# Varying a minibinder against a Cystobacterineae response regulatory protein

The binder covers a surface formed by the target's helical N-terminal segment, a helix further along the chain, and a patch near the C-terminus. The target is a response regulatory domain-containing protein from Cystobacterineae, and its partner is a 93-residue minibinder.

Target sequence: MSLPTTEELIPVLGPDAKERTERSDELKVEPVRSAVLVVEDDPSHREILVEMLAGWGYEPLPVGSAEEAEFAVRNKRMDAAIVDVFLPGRSGATLMSRLRERFPQAVLIGVSAMSDSAMARKCKGLGADLFIGKPLNPERLSEALQSKHTSWH

Starting binder: NPPKLSKKQRKNFRHVVRLAKLLVKQFLGTKEGKKFAKAFPKLVKDPKFLEHIRKAMSGEVKILKSFAKLNGFDLTDGQVAQIFSKILVAILQ

Backbone model:
């Protein structure tokens, strides 16, 4: 049986949904598409992040490993990165510090299923701007991605 | 009659639907989701089926509501559960 289409799900919204959505759009400035590296070894979590970023108008650069991440940004612009710090071995921590060195003004966000204050401090010490525990709250992630555009350089 | 959406609203809702599908797929791959899938023939007949979805997928409900709101749709828990139920029925029946 095929999955429901977008059209088949519109009735769930009810008759008044139109008015609410127009109000929320009036305060947004459409940004230039920022490139966001997504480093996540779980394919389903990676797809979820890609869909969130695309829905917000970012250009996702999805990879499954630290090695793929370093290669993907070798000759590319990167405005932000979302890095699962629980990658195999120490590769997530090494990647974070290298990305900060390479992209000093990028927004670097560490994510982990093991969310505690020690992990958050470790990520910040490696150059991350923020740490977000899984499951990722979209409002926290969207806010984090918008926080770095105040650079004075 | 279902609401008419502008082109922009339709584009934004398409992203919400795509995320809903991904969240259901992810859930079904977890230990809790596999347990839910085994119980599905009984659960789908239960008059409280939507309540079972809200409880089993409470994290996914919160994620979709938050993402939908950022895309201009203020969904209730019940509306999200209805979206998830239609996807679950299509996958598991």
């Amino acid at each position: 049986m095929s999955l429901p289409t977008t059209e088949e799900l519109i009735p769930v919204l009810g008759p008044d949904a139109k008015e609410r959505t127009e109000r929320s759009d009036e305060l947004k400035v459409e940004p230039v598409r920022s490139a966001v590296l997504v480093v996540e070894d779980d394919p389903s979590h990676r797809e979820i992040l890609v869909e969130m970023l695309a829905g917000w108008g970012y250009e996702p650069l999805p990879v499954g490993s630290a090695e793929e991440a370093e290669f993907a940004v070798r000759n590319k612009r990167m405005d932000a990165a979302i890095v699962d710090v629980f990658l195999p071995g120490r590769s997530g921590a090494t990647l974070m510090s290298r990305l900060r060195e390479r992209f000093p003004q990028a927004v670097l966000i560490g994510v982990s299923a093991m969310s505690d204050s020690a992990m958050a401090r470790k990520c910040k010490g490696l150059g991350a701007d923020l740490f977000i525990g899984k499951p990722l709250n979209p409002e926290r992630l969207s806010e984090a991605l918008q926080s770095k555009h105040t650079s004075w350089h | 009659n279902p609401p008419k959406l502008s082109k922009k609203q339709r584009k934004n809702f398409r992203h919400v639907v795509r995320l809903a599908k991904l969240l259901v797929k992810q859930f079904l791959g977890t230990k809790e989701g596999k347990k839910f899938a085994k119980a599905f023939p009984k659960l789908v007949k239960d008059p409280k089926f939507l309540e079972h979805i809200r409880k089993a997928m409470s994290g996914e409900v919160k994620i979709l509501k938050s993402f939908a709101k950022l895309n201009g749709f203020d969904l209730t828990d019940g509306q999200v559960a209805q979206i998830f139920s239609k996807i679950l029925v299509a996958i598991l029946q």

All structures and binding outcomes here are computed, not measured. Each mutant is built on and compared with the working design, the best so far. Replacements are always in the binder.

## 1. Lys86Arg

Does the Lys86Arg mutant retain less affinity than the starting binder?

No, it is predicted to retain about the same. In binder helix 4, lysine lies against target Leu9 and Val12. Arginine keeps Leu9 and exchanges Val12 for a hydrogen bond to the target's Glu8 backbone, apparently an even trade. Lys86 stays.

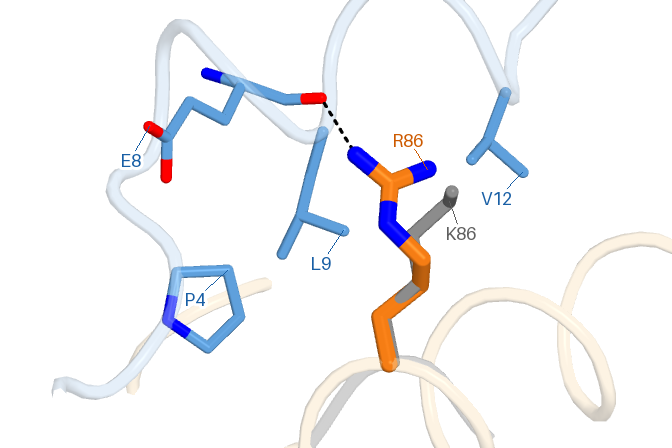
Lys86Arg, with the old side chain gray, the new one orange, and target Pro4, Glu8, Leu9 and Val12 blue. Throughout, dashed lines are the polar contacts of just the one model drawn; a bond that most other predictions lack is treated as absent in the text.

## 2. Ser66Asp

Would ordering Ser66Asp give me a better binder?

No, expect an equivalent one. Serine, in binder helix 3, touches target Pro138 and hydrogen-bonds to the Glu139 backbone. Aspartate keeps only the proline contact, suggesting that the bond matters little. Ser66 stays.

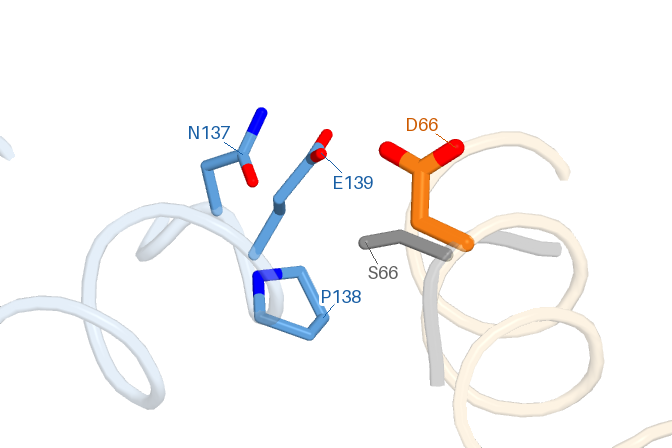
Ser66Asp beside target Asn137, Pro138 and Glu139.

## 3. Ser66Phe

Is the Ser66Phe mutant a stronger binder than the working design?

No, it is modelled as far weaker. The ring loses serine's hydrogen bond and spreads over target Trp56, Pro138, Glu139 and Ser142. Binder Phe67 and Leu70 both lose Pro138, so the added bulk probably displaces its neighbors. The mutant is dropped.

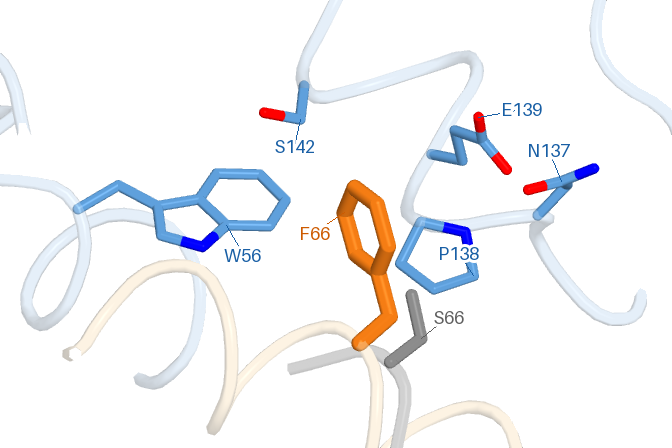
Ser66Phe with target Trp56, Pro138, Glu139 and Ser142.

## 4. Phe67Met

Is binding preserved, improved or reduced following Phe67Met?

Predicted binding is reduced. From helix 3, phenylalanine meets a hydrophobic cluster of target Met52, Trp56 and Pro138. Methionine reaches Gly55 instead of Pro138, and its flexible chain may fill the site less well than a ring. Phe67 stays.

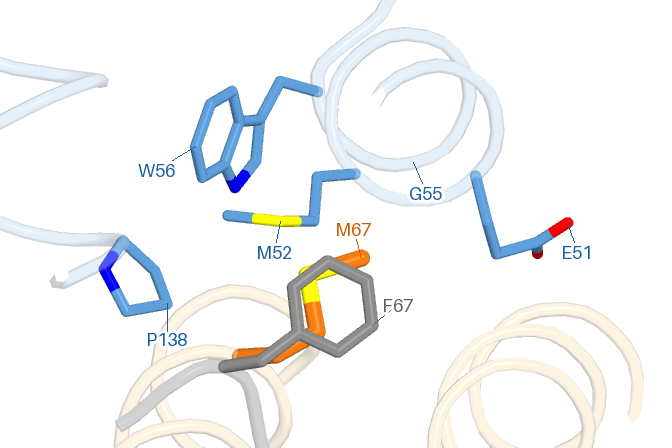
Phe67Met with target Met52, Gly55, Trp56 and Pro138.

## 5. Val17Ile

Does Val17Ile leave the binder with less affinity?

No, computed affinity is about the same. Either side chain on helix 1 rests against target Thr6 and Leu9, so the extra carbon finds no new partner. Val17 stays.

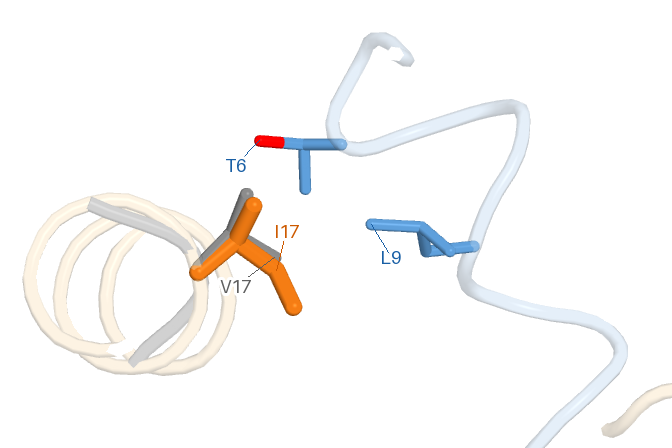
Val17Ile beside target Thr6 and Leu9.

## 6. Phe67Val

Would I get a better binder by ordering Phe67Val?

No, the prediction is a worse one. Valine keeps target Trp56 but loses Met52 and Pro138, and binder Leu70 also loses Pro138 and Glu139. Despite new contacts elsewhere, valine seems too short for this cluster and is not kept.

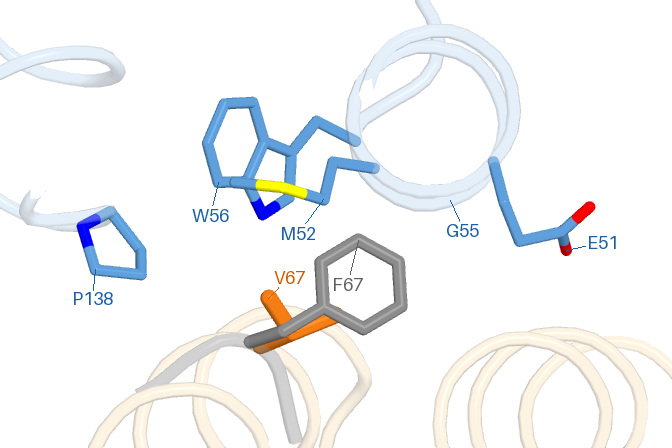
Phe67Val with target Met52, Trp56 and Pro138.

## 7. Gln79Asn

Does the Gln79Asn mutant bind more strongly than the working design?

No, it is predicted to be equivalent. Glutamine in helix 4 hydrogen-bonds to the backbone of target Val12 and Leu13. The shorter asparagine keeps only the bond to Val12, at no apparent cost. Gln79 stays.

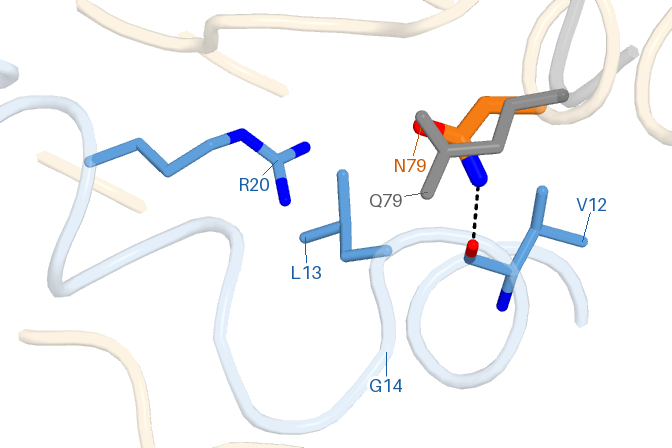
Gln79Asn near target Val12, Leu13, Gly14 and Arg20.

## 8. Lys8Asn and Phe67Leu

Do Lys8Asn and Phe67Leu together preserve, improve or reduce binding?

They greatly reduce modelled binding. In helix 1, Asn8 nearly loses lysine's contact with target Asp25. Leu67 keeps target Trp56 and Pro138 but gives up Met52. Losing the ring is a plausible cause, given the earlier mutants, but the two effects cannot be separated. Neither replacement is kept.

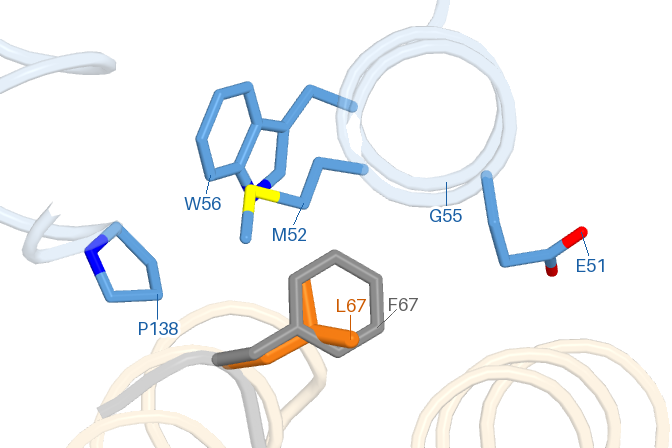
Phe67Leu with target Met52, Trp56 and Pro138.

## 9. Ile63Val and Phe73Tyr

Does the mutant with Ile63Val and Phe73Tyr retain less affinity?

No, it is expected to retain about as much. Val63 in helix 3 still meets target Pro138, and Tyr73 in a loop still meets target Leu13. Both replacements are conservative, and neither is carried forward.

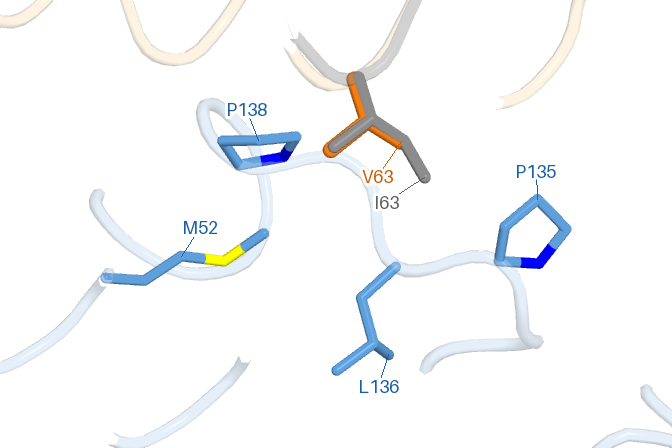
Ile63Val near target Met52, Pro135, Leu136 and Pro138.

## 10. Leu70Asp and Gln82Ala

Would ordering Leu70Asp with Gln82Ala give me a better binder?

No, a worse one is predicted. Leucine in helix 3 covers target Trp56, Pro138 and Glu139, whereas aspartate only grazes Trp56. Position 82 in helix 4 touches target Val12 either way. A negative charge near Glu139 may be unfavorable, though neither replacement is tested alone. Both are dropped.

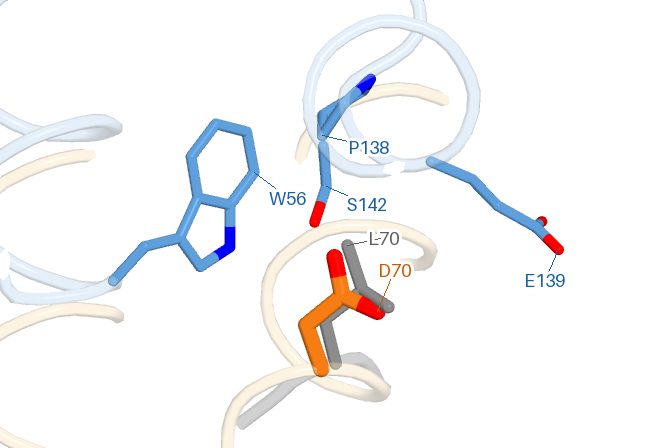
Leu70Asp with target Trp56, Pro138, Glu139 and Ser142.

## 11. Arg10Leu

Is the Arg10Leu mutant a stronger binder?

No, it is computed to be equivalent. Arginine in helix 1 forms a salt bridge with target Glu7, while leucine merely brushes Thr6 and Ile10. The bridge appears dispensable, but with nothing gained, Arg10 stays.

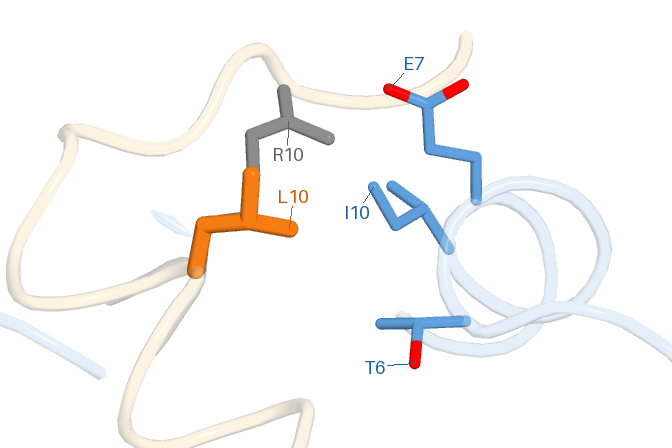
Arg10Leu beside target Thr6, Glu7 and Ile10.

## 12. Phe13Gly

Following Phe13Gly, is binding preserved, improved or reduced?

Predicted binding is improved. The helix 1 phenylalanine lies against target Thr6, Leu9, Ile10 and Leu13, while glycine hardly reaches Ile10 and Leu13. Nearby, binder Arg14 gains contact with target Thr6 and a salt bridge to Glu7, and binder His15 reaches target Ala54, although the binder's N-terminal loop loses some contacts.

Removing a hydrophobic side chain from an interface is usually costly, but this ring may keep the helix from settling against the target. The mutant becomes the working design.

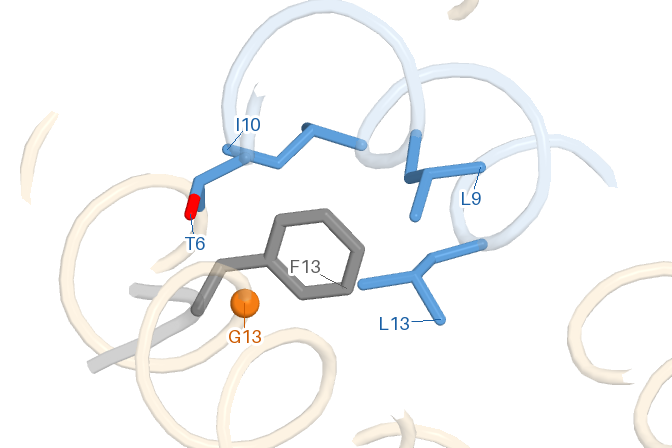
Phe13Gly with target Thr6, Leu9, Ile10 and Leu13.

## 13. Leu70His and Asp74Asn

With Leu70His and Asp74Asn, does the binder retain less affinity than the new working design?

Yes, it is predicted to retain less. Histidine keeps target Glu139 but loses Trp56 and Pro138, while loop position 74 touches target Lys18 before and after. The lost Trp56 contact may matter, though the pairing leaves the cause open. Neither is kept.

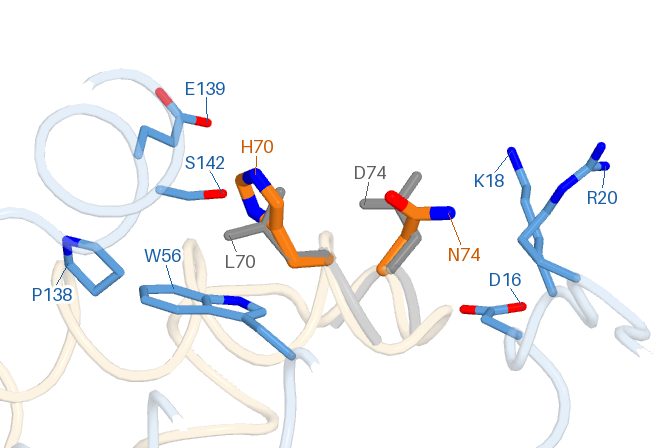
Leu70His and Asp74Asn with target Lys18, Trp56, Pro138 and Glu139.

## 14. Leu70Gln and Asn71Gln

Would ordering Leu70Gln with Asn71Gln give me a better binder than I have now?

Yes, a better one is expected. Gln70 gives up target Pro138 and Glu139 but stays against Trp56 and hydrogen-bonds to it. Next along helix 3, Asn71 only skims the target, whereas the longer Gln71 rests on Gly55 and bonds to its backbone. Binder Lys21 also gains a hydrogen bond to target Thr6.

Glutamine's reach and neutral amide plausibly suit these polar groups, but neither replacement can be credited alone. Both join Gly13 in the working design.

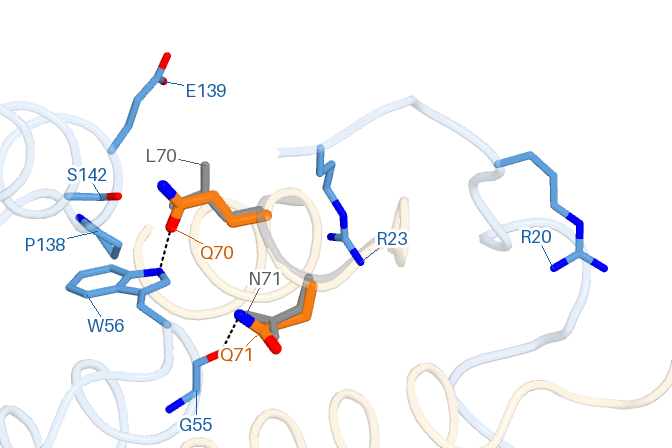
Leu70Gln and Asn71Gln with target Gly55, Trp56, Pro138 and Glu139.

## 15. Lys86Arg

Does Lys86Arg make this working design a stronger binder?

No, it is again modelled as equivalent. This time arginine keeps lysine's contacts with target Leu9 and Val12. Binder Lys21 loses its bond to target Thr6, and binder Lys25 its salt bridge with target Glu47, without evident penalty. Lys86 stays.

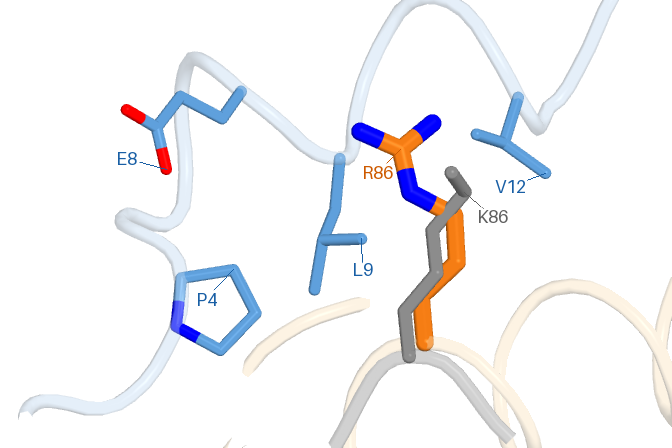
Lys86Arg beside target Pro4, Glu8, Leu9 and Val12.

## 16. Leu23Trp

Is binding preserved, improved or reduced by Leu23Trp?

Computed binding is sharply reduced. Leucine in helix 1 scarcely reaches target Ile48, while tryptophan sits against it. Binder Leu22 loses target Glu51 and binder Lys25 loses its salt bridge, but other contacts form. The large ring may shift the helix, though the contacts do not explain so large a drop. Leu23 stays.

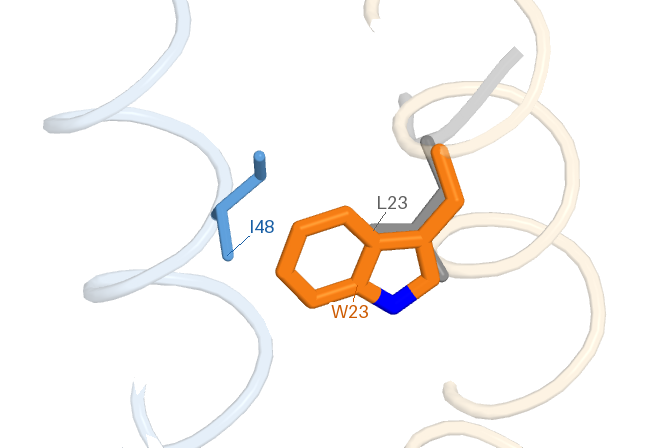
Leu23Trp beside target Ile48.

## What does this target want from a binder?

The best design carries Phe13Gly, Leu70Gln and Asn71Gln. It is predicted to bind far better than the start, and its interface is modelled with confidence.

Final binder: NPPKLSKKQRKNGRHVVRLAKLLVKQFLGTKEGKKFAKAFPKLVKDPKFLEHIRKAMSGEVKILKSFAKQQGFDLTDGQVAQIFSKILVAILQ

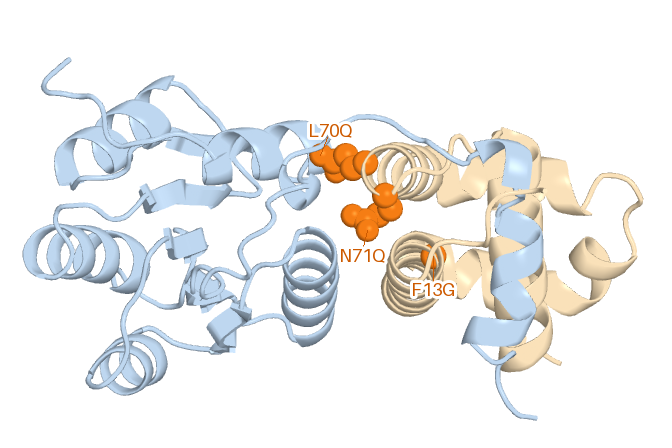
The final complex, with the target pale blue, the binder pale orange, and the side chains that differ from the start as orange spheres.

In the model, binder helix 1 sets hydrophobic Val17 against target Leu9, Ile10 and Leu13, and Leu19 and Leu22 against target Ile48, with salt bridges to Glu7 and Glu47 alongside. Helix 4 covers target Leu3, Leu9 and Val12.

On helix 3, the predictions favor phenylalanine at 67, spanning target Met52, Trp56 and Pro138, and paired glutamines at 70 and 71, bonding to target Trp56 and the Gly55 backbone. They also favor glycine over phenylalanine at binder position 13. The replacements tried at 10, 17, 63, 73, 79 and 86 make little difference.

The predictions argue against large rings at binder positions 23 and 66, against smaller, nonaromatic side chains at 67 and, less certainly, against residues at 70 that let go of target Trp56.